Researcher: A lone tryptophan sits on a strand at this site, beside a group of helices. The target is an HSF-type DNA-binding domain-containing protein from rosids, possibly just one domain of it, and the binder is a nanobody, numbered sequentially along its chain.

Target: MAQRSVPAPFLRKTYQLVDDPITDEVISWNENGTSFVVWKTADFAKDLLPTYFKHNNFSSFIRQLNTYVSDH

Starting binder: QVQLVETGGGLVQAGGSLRLSCAASGRTDLIADMAWFRQAPGTEREFVALIRVSGSAYYADSVKGRFVISRDNDKNMAYLQMNSLKSEDTAIYYCGARPPARVSGNTITLGDYYWGQGTQVTVSS

Backbone model:
Amino acid sequence: MAQRSVPAPFLRKTYQLVDDPITDEVISWNENGTSFVVWKTADFAKDLLPTYFKHNNFSSFIRQLNTYVSDH
Amino acid sequence: QVQLVETGGGLVQAGGSLRLSCAASGRTDLIADMAWFRQAPGTEREFVALIRVSGSAYYADSVKGRFVISRDNDKNMAYLQMNSLKSEDTAIYYCGARPPARVSGNTITLGDYYWGQGTQVTVSS
Repeated sequence: MAQRSVPAPFLRKTYQLVDDPITDEVISWNENGTSFVVWKTADFAKDLLPTYFKHNNFSSFIRQLNTYVSDH
Repeated sequence: QVQLVETGGGLVQAGGSLRLSCAASGRTDLIADMAWFRQAPGTEREFVALIRVSGSAYYADSVKGRFVISRDNDKNMAYLQMNSLKSEDTAIYYCGARPPARVSGNTITLGDYYWGQGTQVTVSS
């Protein structure tokens, strides 16, 4: 029996945040869309993380992102 | 970790329409981007369209206005609606999916695509 899973809400929220032009000074895609950059990590943790993810810790955000990379 | 199966290819007359589907299975919680690429004989695989988990879509110039990519996150499906087909659209169409790969400092780089086996689209005049 195949287990069906959906893309994680964390990934969806992250990509919505990166896509939003209002947040571009803080977090945005590179020109090719192959990476995104957190330009202002303190502002990101203070202003955006509490709104979207209920915490203010940049390292926790990064740790959660790393759970969605493929294993070797 | 992610398996992809394309369906919906076939033979179609120029000016016609076709809809491709891509079903993802396995670690579908990882999937950030889904995309379509295509490859004609003697050429390199070329980008057609991309849709992010957020819903944002991007297209190659050669298909803008004719092709529409969409996804259904609940079903782990991506679709490519191909309209106004031309003979130069003849190719094997591959579905791709990719996760975030790694963090380097403040930069998050997307990973390599997982690929399906492809579905043939042939456009005749």

How do they meet?

Modeller: Every structure and binding effect here is a prediction, with no measurement behind it. That tryptophan, target W29, lies against binder R52 and L110. CDR1 and CDR2 meet the target helix carrying Y15 and D19, while CDR3 pairs with the strand around target F36 and reaches another helix at I62 and L65.

Researcher: Does R52K, in CDR2, make this a weaker binder?

Modeller: Yes, far weaker in the prediction. The arginine rests against target Y15 and W29 and hydrogen-bonds to the backbone of G33, whereas the lysine variant has no reliable placement. Lysine keeps the charge, so the likely loss is the flat guanidinium group, which suits aromatic neighbours and offers more hydrogen bonds.

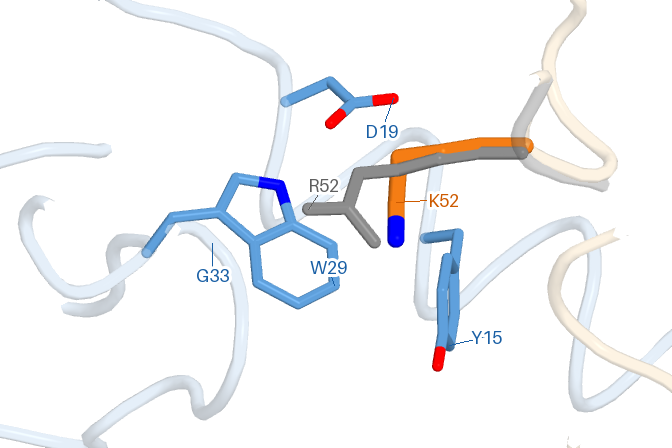
R52K laid onto the earlier design's pose, with the old side chain gray, the new one orange, and target Y15, D19, W29 and G33 blue. Throughout, dashed lines are the polar contacts of just the one model drawn; the text counts only contacts that most of the models share.

Researcher: Is I31D, in CDR1, an upgrade over the parent sequence?

Modeller: Yes, it's a predicted upgrade, and it becomes the parent sequence. The isoleucine only grazes target P7 and L11, and the aspartate only grazes Y15. Binder V53 also loses its contact with target P7, and binder N76 its hydrogen bond to the backbone of target S5. These changes don't explain the gain.

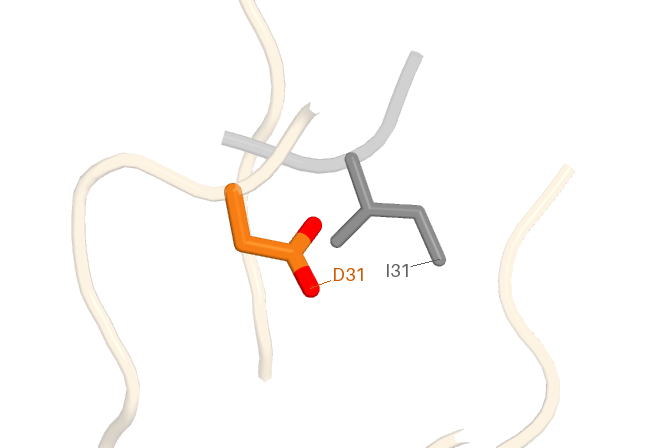
I31D, with no target residue close enough to draw.

Researcher: Quick question: does S54G, in CDR2, improve binding?

Modeller: No, it's predicted to bind far worse. The serine sits against target D19 and hydrogen-bonds to it, and with glycine no dependable pose emerges. Removing the hydroxyl probably costs an anchor on that helix, and glycine may loosen the loop too.

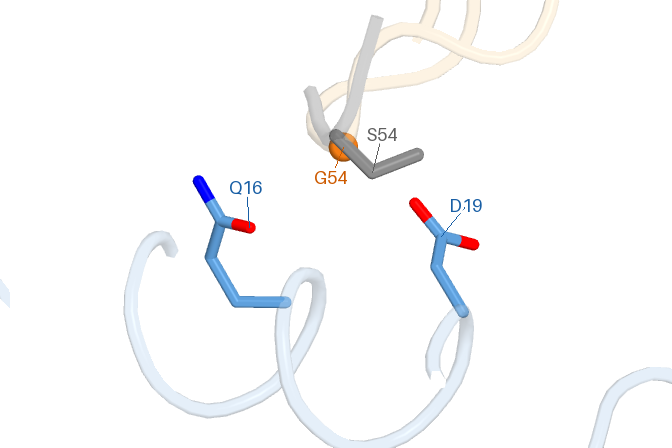
S54G laid onto the earlier design's pose, with target Q16 and D19.

Researcher: Would the V103R variant, changed in CDR3, outcompete the parent sequence?

Modeller: No, it would be expected to lose badly. The valine nestles against I62, L65 and N66 on a target helix, while the arginine variant cannot be placed with confidence. A long, charged side chain presumably fits poorly on this largely hydrophobic patch.

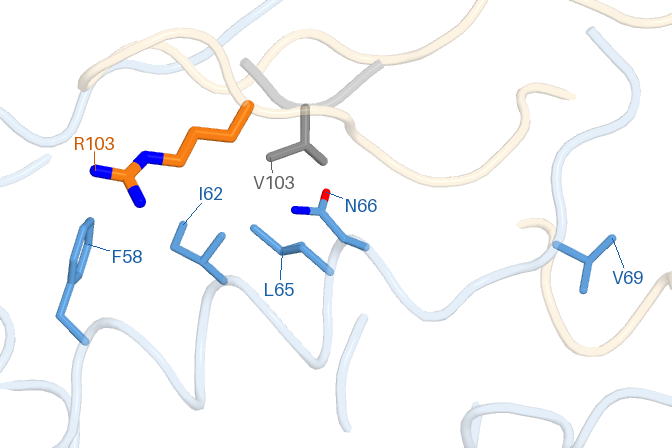
V103R with target F58, I62, L65, N66 and V69.

Researcher: Is binding better after P100L, in CDR3, or not?

Modeller: Not better; the prediction is about unchanged. The proline lies against target L11 and V69. Leucine keeps both, reaches Y15 and adds a backbone hydrogen bond with target S70. Either nonpolar residue seems to serve, and the extra contacts bring no clear benefit, so proline stays.

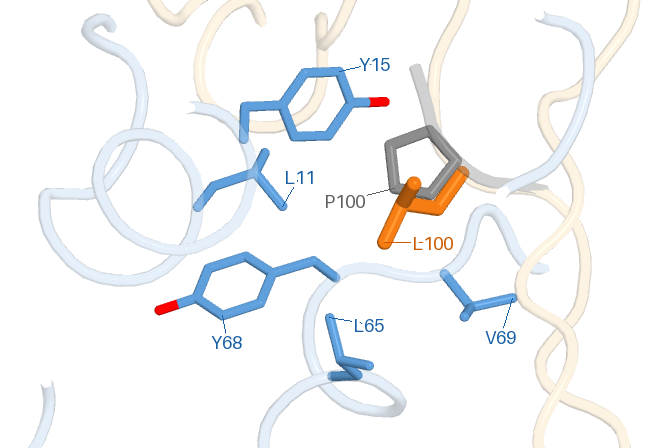
P100L with target L11, Y15, L65, Y68 and V69.

Researcher: Does P99V, also in CDR3, weaken binding?

Modeller: No, the model favors stronger binding, and this variant becomes the parent sequence. The proline has no lasting target contact, while valine meets target H72. Binder R52 also gains a salt bridge with target D19, and binder T109 settles against target S35. Replacing a rigid proline may let the loop seat better, with effects beyond the substitution itself.

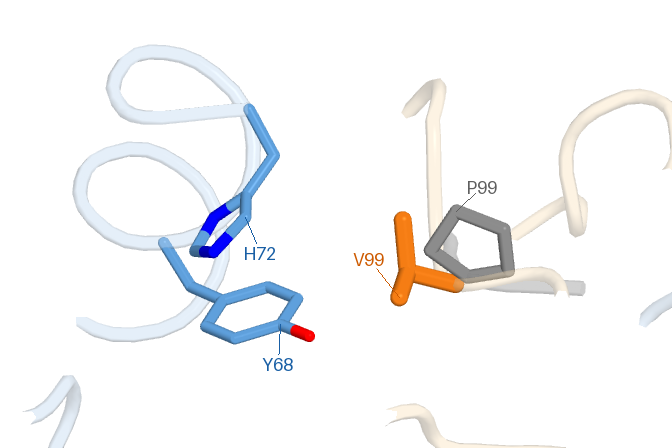
P99V with target Y68 and H72.

Researcher: Is S54N an upgrade over the parent sequence?

Modeller: No, it's a large predicted downgrade. In this parent, the serine touches target Y15 and Q16 and hydrogen-bonds to D19. Asparagine keeps only Q16, and binder R52 loses both its Y15 contact and its D19 salt bridge. Polarity alone seems insufficient: the bond to D19 probably depends on serine's short reach.

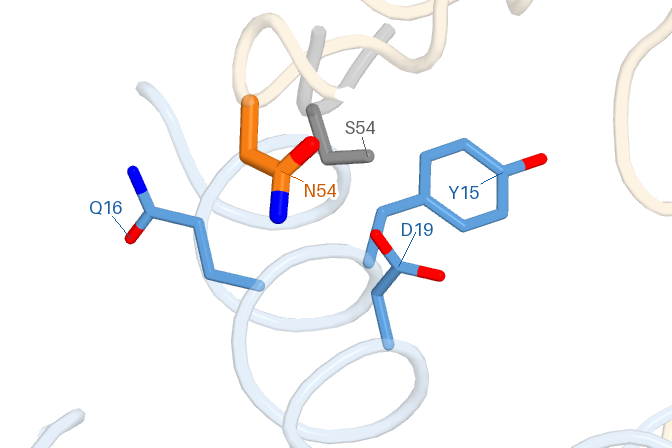
S54N with target Y15, Q16 and D19.

Researcher: Does S54E make the binder bind better?

Modeller: No, computed binding falls sharply, and no trustworthy pose remains. Glutamate replaces the hydroxyl that bonds to target D19 with a longer, negative side chain that would likely repel it. Together with glycine and asparagine, this suggests the position needs a small hydrogen-bond donor.

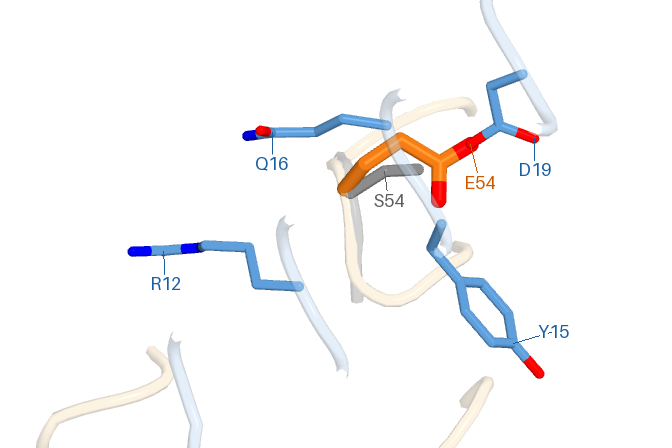
S54E laid onto the earlier design's pose, with target R12, Y15, Q16 and D19.

Researcher: Would D31I, which restores the original CDR1 residue, outcompete the parent sequence?

Modeller: Yes, it plausibly would in the model, and it becomes the parent sequence. The aspartate has no persistent contact, and isoleucine just brushes target Y15. Next door, binder L30 gains contact with target Y68 and a hydrogen bond from its backbone to Y15. Binder R52 now leans on target D19 but loses the salt bridge, its Y15 contact and its bond to G33. Aspartate is favored alongside binder P99 and isoleucine alongside V99, so any effect of position 31 seems indirect and dependent on context.

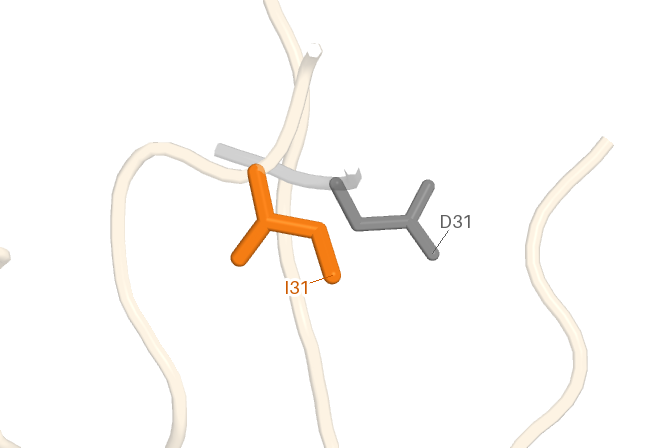
D31I, with no target residue close enough to draw.

Researcher: Is binding better after T107G, in CDR3, or not?

Modeller: No, it's predicted to be worse. The threonine rests on target V37, while glycine merely skims F36, V37 and I62. Binder V53 gains target Q16, but binder P100 loses Y15, V103 loses I62, and N106 loses a hydrogen bond to the V38 backbone. Threonine's branched side chain favors an extended backbone, so it probably steadies CDR3 along the target strand.

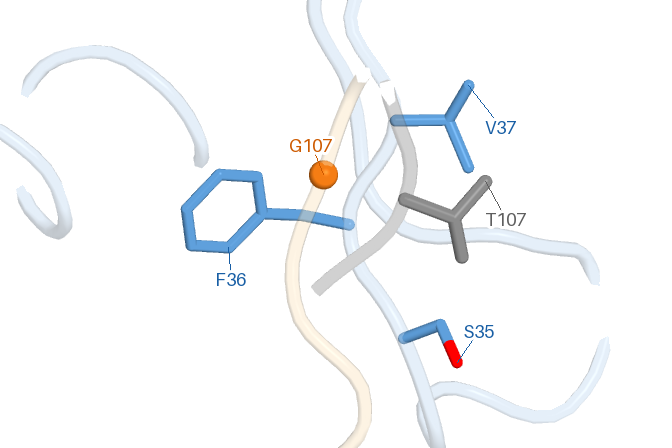
T107G with target S35, F36 and V37.

Researcher: Does D29F, in CDR1, make this a weaker binder?

Modeller: Yes, much weaker by prediction. The aspartate only lightly touches target L11, Y15 and Y68, yet phenylalanine finds no stable contact and the pose moves. Binder I31 picks up target L11 and Y68, and binder R52 regains Y15. However, binder L30 loses Y68 and its bond to Y15, and binder A32 loses Y15 too. The aspartate may help shape CDR1 in a way a bulky ring cannot.

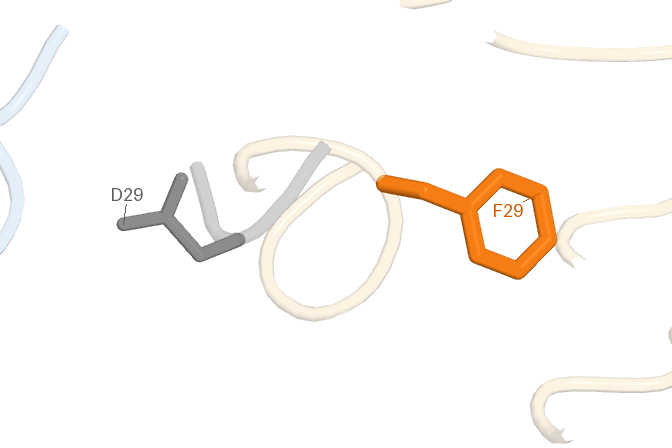
D29F, with the old binder laid onto the new pose and no target residue close enough to draw.

Researcher: Is I108A, in CDR3, an upgrade over the parent sequence?

Modeller: No, it's a predicted sideways move, so isoleucine stays. Both residues touch target F36 and pair with its backbone, but alanine no longer reaches L65. The backbone bond seems to matter more than side-chain size.

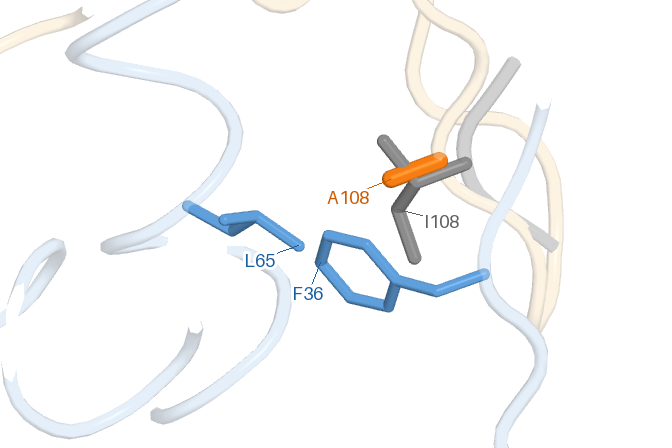
I108A with target F36 and L65.

Researcher: Quick question: does T109H, in CDR3, improve binding?

Modeller: No, modelled binding stays about the same, and threonine is kept. Its hydrogen bond to target S35 gives way to histidine simply resting against that residue. The bond appears dispensable, or the new contact makes up for it.

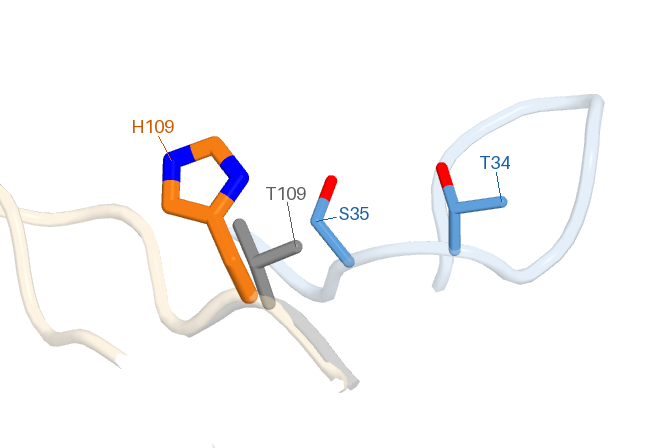
T109H with target T34 and S35.

Researcher: Would the I108V variant outcompete the parent sequence?

Modeller: Plausibly not; they look evenly matched in the prediction, so the parent sequence stands. Like alanine, valine keeps the contact and backbone bond with target F36 and gives up L65, while binder V53 gains target Q16. Again, reaching L65 from here seems optional.

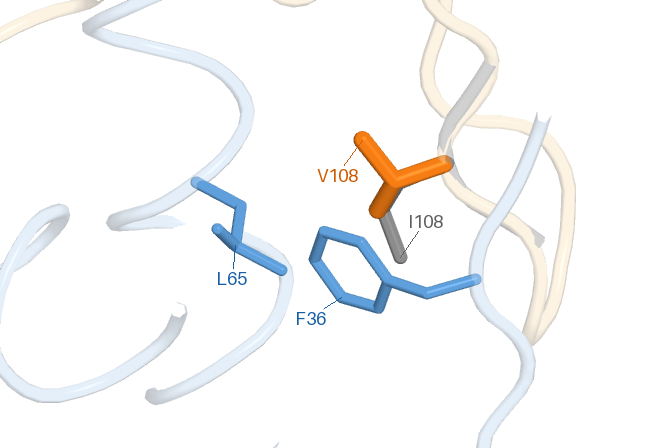
I108V with target F36 and L65.

Researcher: Is binding better after R27G, in CDR1, or not?

Modeller: Not better; it's computed to be much the same, and arginine stays. It has only glancing contact with target Y68 and D71, and glycine has none that holds. Unlike binder R52, this arginine appears to contribute little.

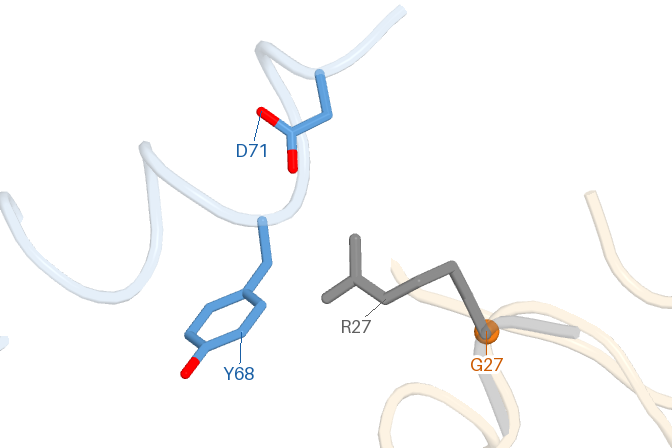
R27G with target Y68 and D71.

Researcher: Does L30I, in CDR1, weaken binding?

Modeller: No, predicted binding is about unchanged, and leucine stays. Both isomers lie against target L11 and Y68 and hydrogen-bond through their backbone to Y15, although binder P100 loses Y15 in the variant. This hydrophobic spot seems to accept either branching pattern.

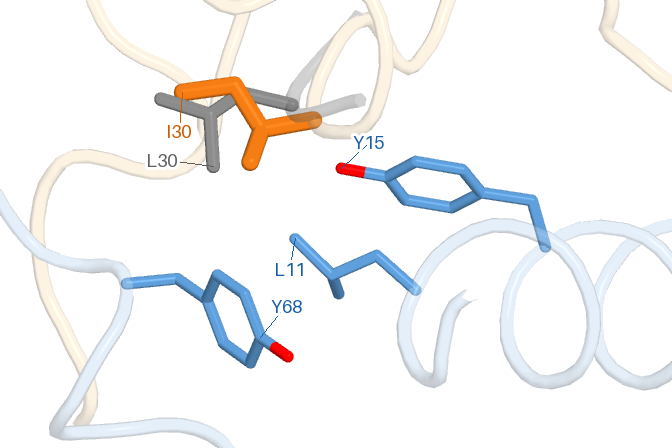
L30I with target L11, Y15 and Y68.

Researcher: Is L110V, in CDR3, an upgrade over the parent sequence?

Modeller: No, the model makes it a sideways move, so leucine stays. Valine preserves the contacts with target W29 and T34 and the backbone bond to T34. A shorter hydrophobic side chain apparently covers enough of the tryptophan.

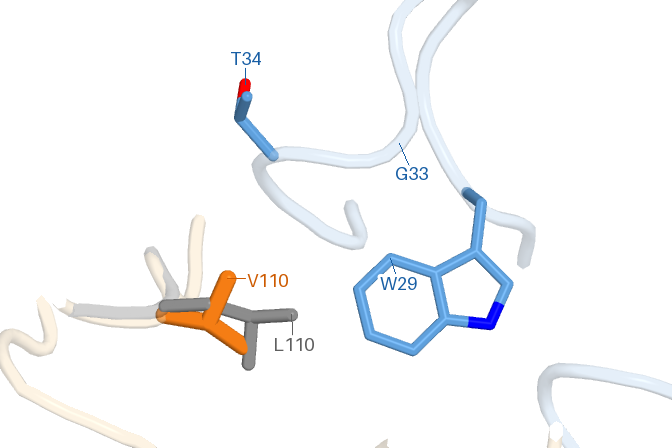
L110V with target W29, G33 and T34.

Researcher: Which design comes out best overall?

Modeller: The parent sequence after D31I: QVQLVETGGGLVQAGGSLRLSCAASGRTDLIADMAWFRQAPGTEREFVALIRVSGSAYYADSVKGRFVISRDNDKNMAYLQMNSLKSEDTAIYYCGARVPARVSGNTITLGDYYWGQGTQVTVSS

With position 31 restored, it differs from the start only by P99V, yet its predicted binding is far better and its modelled interface is confident. V99's contact with target H72 is not a steady feature of this complex, which supports an indirect effect through the loop. Framework residues join in as well: binder N73 hydrogen-bonds through its backbone to target R12, and binder D74 forms a salt bridge with it.

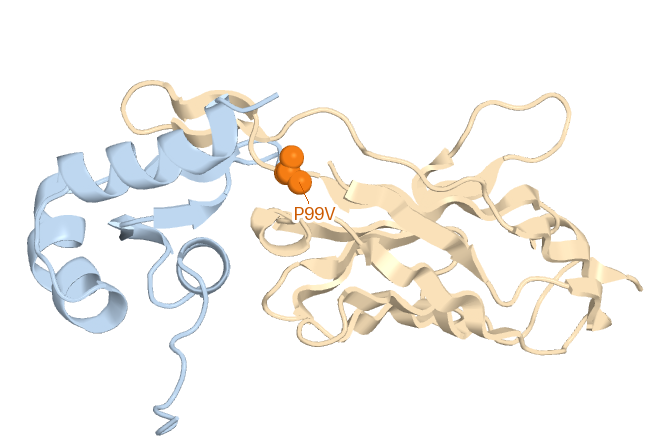
The whole final complex, with the target pale blue, the binder pale orange and the side chain that differs from the start as orange spheres.

Researcher: So what does this target want from a binder?

Modeller: The predictions favor a small hydroxyl at binder 54 facing target D19, arginine at 52 beside target W29, and a compact hydrophobic residue at 103 against target I62 and L65. They favor CDR3 running along the target strand, with backbone bonds from binder 106, 108 and 110, threonine at 107, and valine over proline at 99. In CDR1, they favor keeping aspartate at 29 and a branched hydrophobic residue at 30 against target L11 and Y68, with isoleucine at 31 once V99 is present.

Binder positions 27, 100, 108, 109 and 110 tolerate the substitutions tried, without a clear gain. The predictions argue against lysine at 52, glycine, asparagine or glutamate at 54, arginine at 103, glycine at 107 and phenylalanine at 29.